The binder covers a patch of the target made mostly of loops, with a few strand residues alongside. Valine, leucine, phenylalanine and proline make much of this surface nonpolar, though it also carries polar side chains, a lysine and an aspartate. The target is a blue (type 1) copper domain-containing protein from Burkholderiales, and the binder is a nanobody.

Target sequence: MAALCAGLALAGGPASAQQAPSGTQLAEHVVTIEGMQFMPATLTVKRGDKVTWINKDLVPHTATAVSKAFDSGVIASGASWTYTVREEGSSAYVCLFHPTMQGTLIAQ

Starting nanobody: DVQLVESGGGLVQPGGSLRLSCAASGFTSLIGILSWFRQAPGKEREFIGAIVVIFGTTYYAVSEKGRFTISRDNSKNTLYLQMNSLRPEDTAVYYCAAMVGNPSSLNGDPDDYWGQGTLVTVSS

The predicted pose of the binder on its target:
Amino acid sequence: MAALCAGLALAGGPASAQQAPSGTQLAEHVVTIEGMQFMPATLTVKRGDKVTWINKDLVPHTATAVSKAFDSGVIASGASWTYTVREEGSSAYVCLFHPTMQGTLIAQ
Amino acid sequence: DVQLVESGGGLVQPGGSLRLSCAASGFTSLIGILSWFRQAPGKEREFIGAIVVIFGTTYYAVSEKGRFTISRDNSKNTLYLQMNSLRPEDTAVYYCAAMVGNPSSLNGDPDDYWGQGTLVTVSS
Repeated sequence: MAALCAGLALAGGPASAQQAPSGTQLAEHVVTIEGMQFMPATLTVKRGDKVTWINKDLVPHTATAVSKAFDSGVIASGASWTYTVREEGSSAYVCLFHPTMQGTLIAQ
Repeated sequence: DVQLVESGGGLVQPGGSLRLSCAASGFTSLIGILSWFRQAPGKEREFIGAIVVIFGTTYYAVSEKGRFTISRDNSKNTLYLQMNSLRPEDTAVYYCAAMVGNPSSLNGDPDDYWGQGTLVTVSS
């Protein structure tokens, strides 16, 4: 009469086998403009998401894609600008008043 | 007066090369971005690539796959587009553009300037 003691408790189940479609989810993202920087400098989003740039500096800025995929125009001190992501791909952008300020928007 | 003048377009065989030029003159504000676009018949204008002037950093549309190179002659304020391995689908009017911030007016909108375009035809 052999009794086997299975003393190992593993709380592991298999990972979920099915990933639900997310085609109706819309996310909102914030890029803070402060200290002459876009924060975060690189943001990954999906087409249809909204991105809001909030200018916390005392001087005006822009968020201007080098491809012209988007252009905020002037974002005054304390103001914000919201963009609905239209296209997939990577878009480098700058502040045209301060071209040393760079960001990247990656739309998947 | 502000001008962007493209040149160097023409007829070229598939597989050939062309170098386009864009002479920028008359700008009183710092140019932030110099760029190339193209528009084929019946299609929307398409971004090719750009240079961020202060850094000299170049950016390209993914579709170009390394066939096109952007460079700039700072002393002449001239933007170049070297196009290699040309294909019939590269046939388009090619435009130079400048995006300018106006630091002397903190409330002024940024300005876009466009050239008249130069035609590139890739055909046997």

Numbering runs sequentially along each chain rather than by an antibody scheme. Every structure and binding effect here comes from computation, not experiment.

At the start, the binder's Ile33, Phe47 and Tyr59 gather around target Val66. Its CDR2 loop reaches target Pro99, Thr100 and Gln102, while CDR3 meets target Lys68 and Leu96.

What does Pro110Ile do? This CDR3 proline rests against target Thr62, Gly73 and Leu96. The candidate is predicted to bind more tightly and becomes the working design. Ile110 keeps target Gly73 and Leu96 and trades Thr62 for Phe97, so its branched hydrocarbon probably suits the greasy leucine and phenylalanine pair.

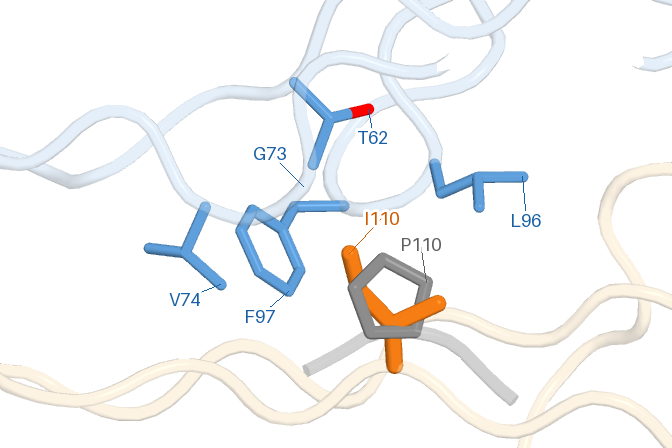
Pro110Ile is shown with the old side chain in gray, the new one in orange, and target Thr62, Gly73, Leu96 and Phe97 in blue. Throughout, dashed lines are the polar contacts of just the one model drawn; the text counts only contacts that most of the models share.

How does Gly101Leu + Leu106Ile fare? In CDR3, Gly101 grazes target Leu96 and Phe97, while Leu106 has no lasting contact. Predicted affinity decreases, and the pair is dropped. Leu101 meets target Phe97 and Phe55 gains target Pro99, but Ile54 loses that proline, and Ile33 and Val52 leave target Val94. Bulk at 101 may shift the neighbouring loops, although neither mutation is tested alone.

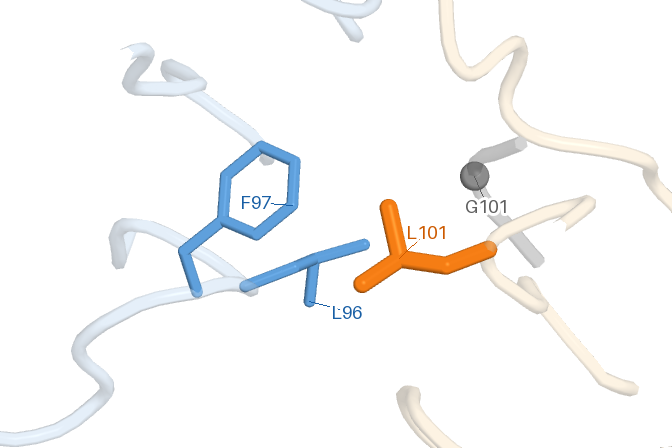
Gly101Leu is shown near target Leu96 and Phe97, with the old binder laid onto the new pose.

What follows from Gly32Phe + Met99Ile? Gly32 in CDR1 just reaches target Pro99, and Met99 in CDR3 lies against target Lys68 and Leu96. By the model, this candidate is far less likely to bind, and it is set aside. It cannot be placed reliably on the target, so no contacts explain the loss.

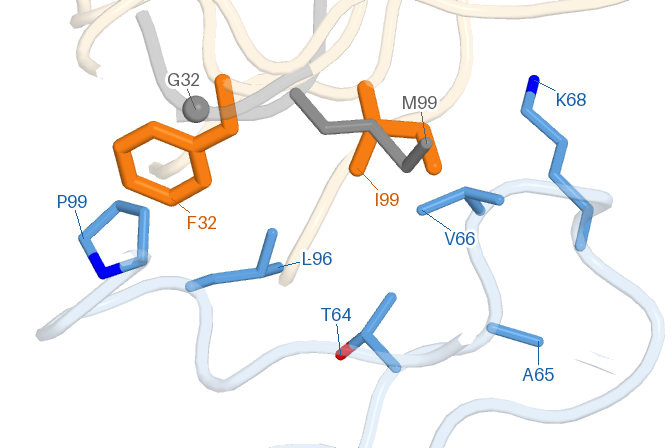
Gly32Phe + Met99Ile is shown with target Val66, Lys68, Leu96 and Pro99.

What about Ser104Val? This CDR3 serine brushes target Pro60. Predicted affinity is essentially unchanged, so serine stays. The valine finds no regular partner, suggesting that its nonpolar surface goes unused.

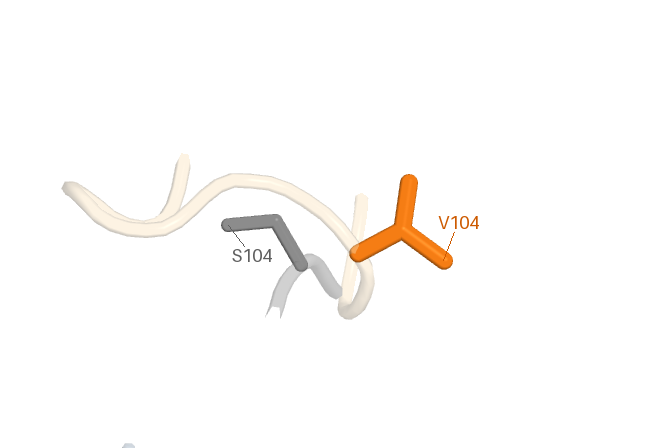
Ser104Val is shown with no target residue close enough to draw.

What happens with Ile54Leu + Gly101His? Ile54 in CDR2 sits on target Pro99 and Thr100, and Gly101 skims target Leu96 and Phe97. The modelled interaction gets weaker, and neither mutation is kept. Leu54 retains only target Pro99, and His101 meets target Phe97. Ile31 gains target Leu96 and Phe97 and Val52 gains target Pro99, but Ile33 and Val52 lose target Val94, and Phe55 loses target Gln102. Again, a larger residue at 101 may be displacing the binder.

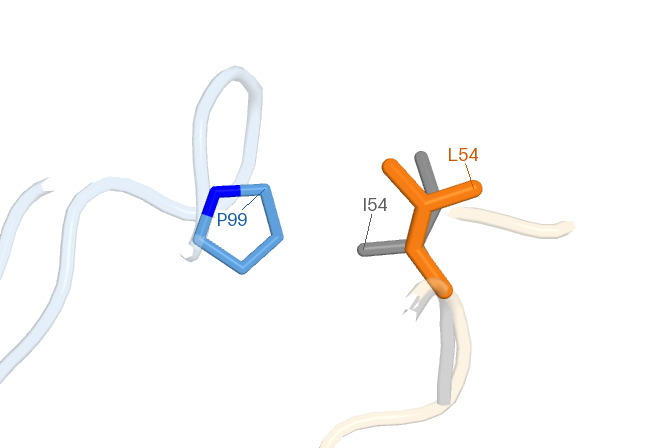
Ile54Leu is shown beside target Pro99, with the old binder laid onto the new pose.

What does Asn107Arg do? Asn107 in CDR3 makes no consistent contact with the target. The candidate is predicted to bind about as well and is not adopted. Arginine only grazes target Pro60 and Val74, which offer its charge no partner.

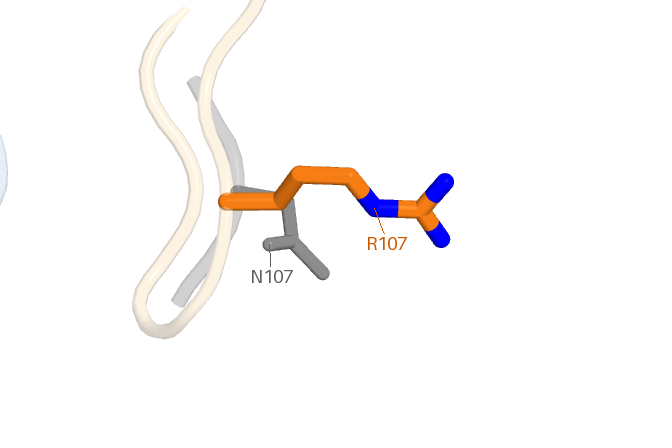
Asn107Arg is shown without any target residue near enough to include.

How does Ile54Ala fare? The isoleucine contacts target Pro99 and Thr100. The modelled interaction holds about steady, and the working design keeps isoleucine. Alanine still reaches target Pro99, so the extra bulk and the threonine contact seem to contribute little.

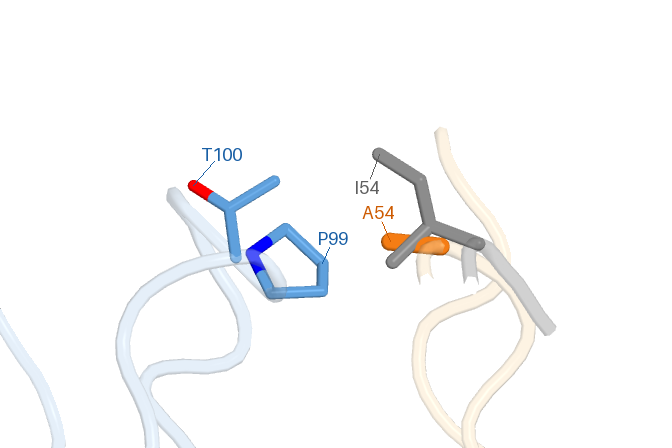
Ile54Ala is shown with target Pro99 and Thr100.

What comes of Gly108Leu? This CDR3 glycine lightly touches target Pro60, Val74 and Phe97. Predicted affinity hardly moves, and glycine remains. Leucine settles against target Pro60 and Phe97, and the contacts do not explain why this brings no gain.

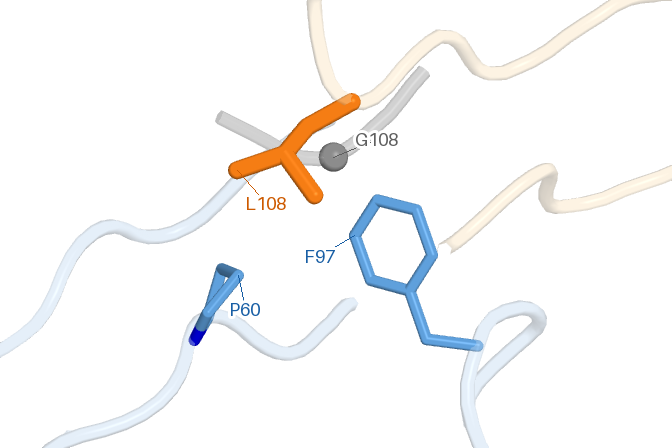
Gly108Leu is shown with target Pro60 and Phe97.

What is the effect of Asp112Tyr? Asp112 in CDR3 forms a salt bridge with target Lys68. The candidate is about as likely to bind, by the model, so aspartate stays. Tyrosine lies against that lysine and hydrogen-bonds to target Asp71, perhaps making up for the lost charge pair.

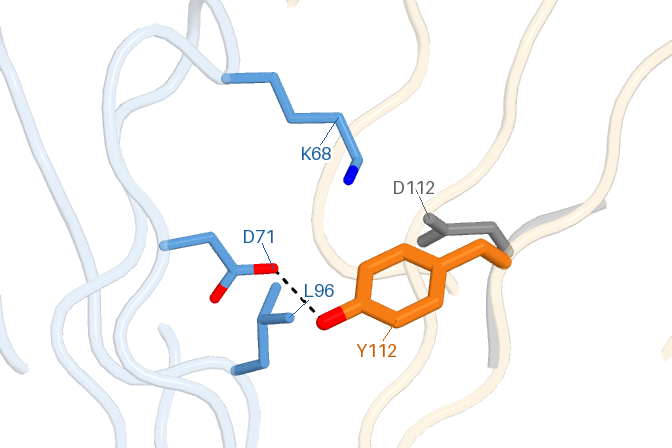
Asp112Tyr is shown with target Lys68, Asp71 and Leu96.

What about Ala50Val? Ala50 in CDR2 makes glancing contact with target Val66. The candidate is predicted to bind far worse and is discarded. No dependable bound arrangement emerges, so the cause is uncertain, but there may be no room for a branched side chain.

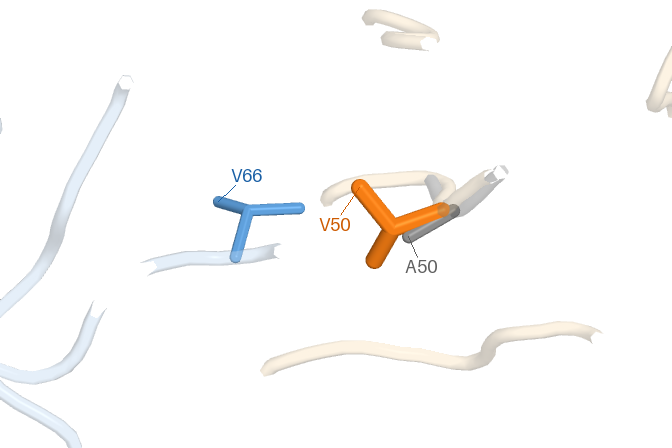
Ala50Val is shown near target Val66, with the candidate laid onto the earlier design's pose.

What follows from Phe55Glu + Pro103Val? Phe55 in CDR2 leans on target Thr100 and Gln102, and Pro103 in CDR3 on target Phe97. The pair is predicted to bind more weakly and is not kept. The binder sits differently, with Glu55 near target Asp71 and Val103 lacking a stable contact. Repulsion between the acids, loss of the proline's contact, or both could be responsible.

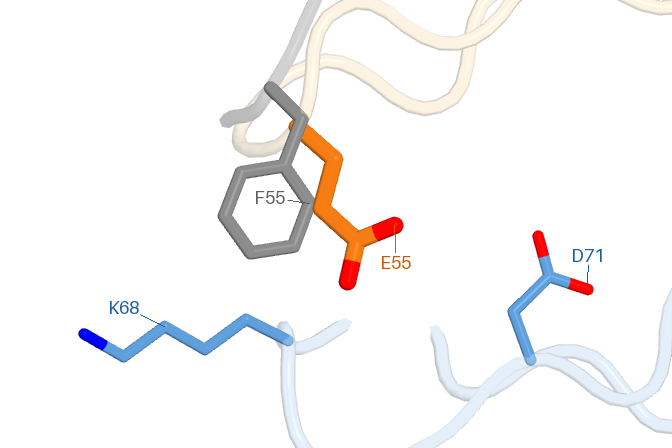
Phe55Glu is shown with target Lys68 and Asp71, with the old binder laid onto the new pose.

What happens with Gly108Asn + Asp109Tyr? Both CDR3 residues brush target Phe97, and Gly108 also skims target Pro60 and Val74. The modelled interaction is much the same, and the working design stands. Asn108 rests on target Pro60 and Phe97, as leucine did, while Tyr109 only grazes that ring, probably too lightly to matter.

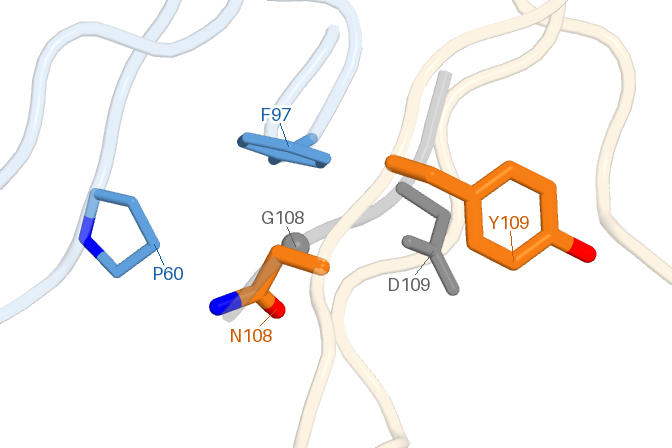
Gly108Asn + Asp109Tyr is shown with target Pro60 and Phe97.

How does Phe55Thr + Met99Trp fare? Phe55 contacts target Thr100 and Gln102, and Met99 contacts target Lys68 and Leu96. Predicted affinity increases, and both mutations join Pro110Ile in the working design. Trp99 keeps methionine's partners and adds a hydrogen bond to the backbone of target Val66. Thr55 holds only target Thr100, and Val52 loses target Val94. Tryptophan's broad ring and NH donor plausibly help, but its share cannot be separated from threonine's.

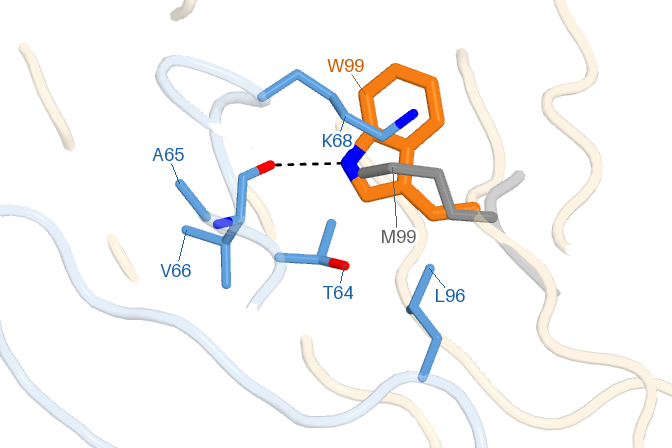
Met99Trp is shown with target Val66, Lys68 and Leu96.

What comes of Thr57Ser + Gly108Tyr? Thr57 in CDR2 just reaches target Gln102, and Gly108 now brushes target Val74 and Phe97. The modelled interaction gets stronger, and both are carried forward. Ser57 keeps the same faint contact, while Tyr108 lies against target Pro60 and Phe97. An aromatic ring may suit these two rings, since leucine and asparagine reached them without benefit. However, the serine or the altered working design could also account for the difference.

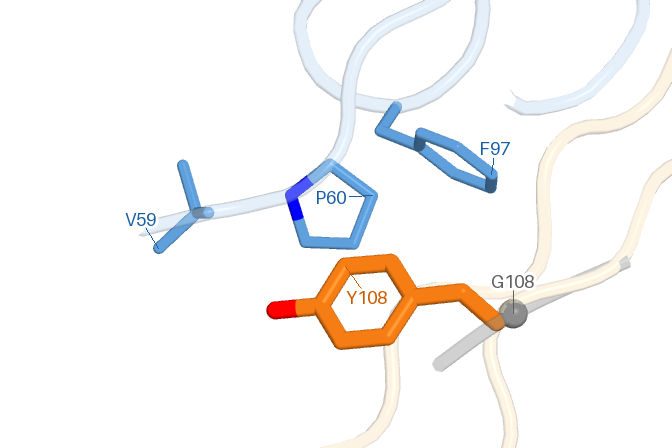
Gly108Tyr is shown with target Val59, Pro60 and Phe97.

What does Pro103Trp do? The proline sits against target Phe97. Predicted affinity stays about level, so proline is retained. Tryptophan meets the same residue, and its larger surface apparently adds little.

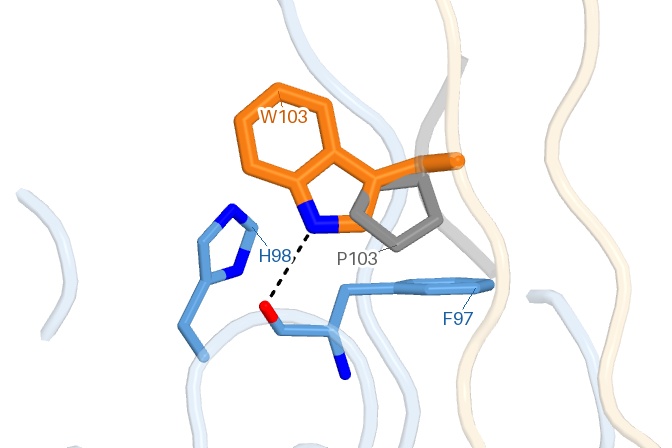
Pro103Trp is shown with target Phe97 and His98.

What is the effect of Val100Phe + Asp112Trp? Val100 in CDR3 grazes target Leu96, while Asp112 pairs with target Lys68 and lies near the like-charged target Asp71. The candidate is predicted to bind much more weakly and is dropped. The binder is repositioned, with Phe100 finding no steady partner and Trp112 resting on target Pro99 and hydrogen-bonding to its backbone. Since tyrosine was tolerated at 112, the added bulk seems a likelier cause than the lost salt bridge alone.

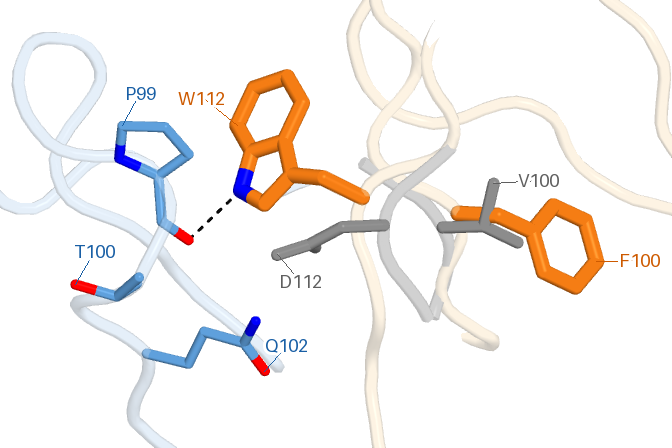
Val100Phe + Asp112Trp is shown with target Pro99, Thr100 and Gln102, with the old binder laid onto the new pose.

What about Ala50Glu + Asp109Glu? Ala50 now nestles against target Val66, and Asp109 skims target Phe97. Predicted affinity decreases sharply, and neither mutation is kept. The model gives no trustworthy placement to interpret. Together with Ala50Val, the result suggests limited space at 50, though the mutation at 109 cannot be excluded.

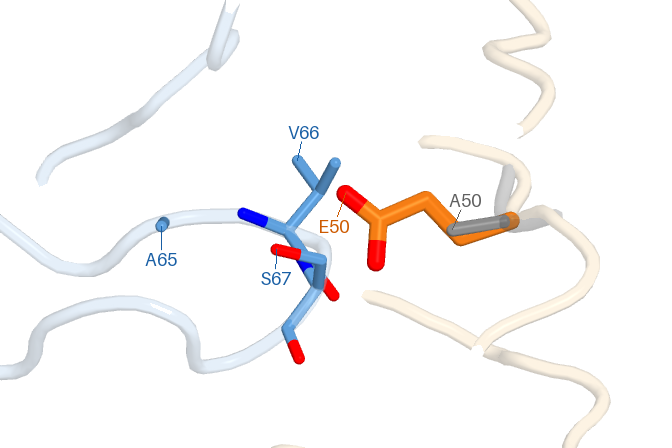
Ala50Glu is shown near target Ala65, Val66 and Ser67, with the candidate laid onto the earlier design's pose.

How does Ser105Gly fare? This CDR3 serine has no persistent target contact. The candidate is predicted to bind about equally well, and serine stays. Glycine has no such contact either, so the position probably lies outside the interface.

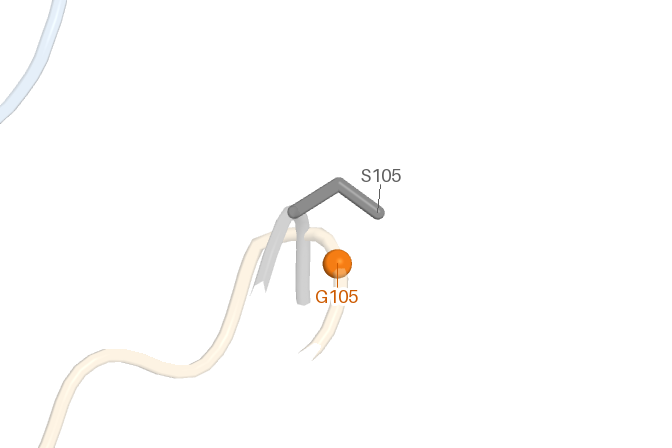
Ser105Gly is shown with no target residue within drawing range.

What happens with Gly101Ser + Asn102Ile? Both CDR3 residues lightly touch target Phe97, and Gly101 also brushes target Leu96. The modelled interaction gets far weaker, and the pair is rejected. Ser101 lies against both target residues and hydrogen-bonds to the leucine's backbone, while Ile102 still only grazes the phenylalanine. Trp99 gains target Thr64 and Trp114 gains target Lys68. However, target Val66 loses its contact with Ala50 and its hydrogen bond with Trp99, and Pro103 leaves target Phe97. These losses may outweigh the gains, perhaps because the loop's shape depends on glycine.

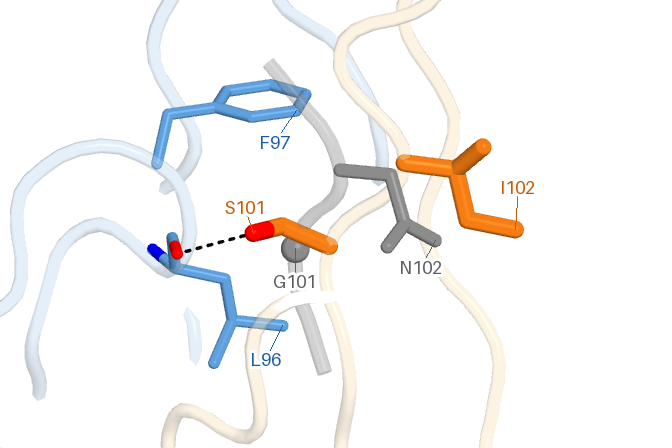
Gly101Ser + Asn102Ile is shown with target Leu96 and Phe97.

The best design overall carries Phe55Thr + Thr57Ser + Met99Trp + Gly108Tyr + Pro110Ile and is predicted to bind far more tightly than the starting nanobody.

Final sequence: DVQLVESGGGLVQPGGSLRLSCAASGFTSLIGILSWFRQAPGKEREFIGAIVVITGSTYYAVSEKGRFTISRDNSKNTLYLQMNSLRPEDTAVYYCAAWVGNPSSLNYDIDDYWGQGTLVTVSS

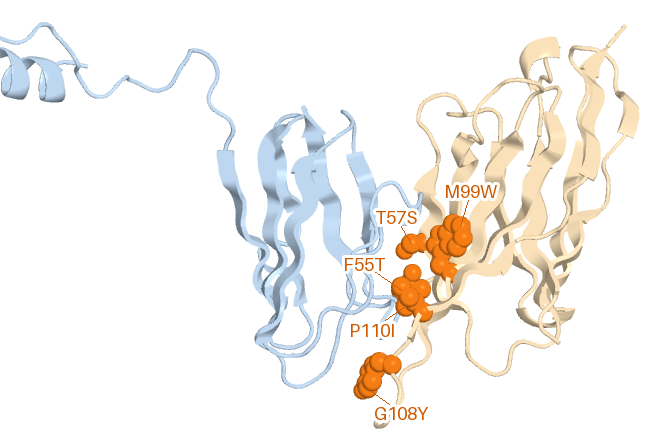
The whole final complex is shown with the target in pale blue, the binder in pale orange, and side chains that differ from the start as orange spheres.

The predictions favor a binder that covers two neighbouring nonpolar areas. Around target Leu96, Phe97 and Pro60, they favor a branched hydrophobic residue at binder position 110, the only gain traced to a single mutation, along with a ring at 103 and probably an aromatic residue at 108. Around target Val66, the binder's Ile33, Phe47 and Tyr59 supply nonpolar contact, though none was varied, and position 50 appears to need a side chain as small as alanine.

The binder's Trp99, favored together with Thr55, links the two areas by touching target Leu96 and hydrogen-bonding to the backbone of target Val66. Either aspartate or tyrosine at 112 can serve target Lys68, while the single mutations at binder positions 54, 104, 105 and 107 make little predicted difference.

The predictions argue against enlarging the binder's Ala50, placing an acid at 55 while removing Pro103, or putting bulky rings at both 100 and 112. They also disfavor Gly32Phe + Met99Ile and every candidate that replaces Gly101, although that glycine was never changed alone. New contacts appear worthwhile only when the binder stays seated over both nonpolar areas.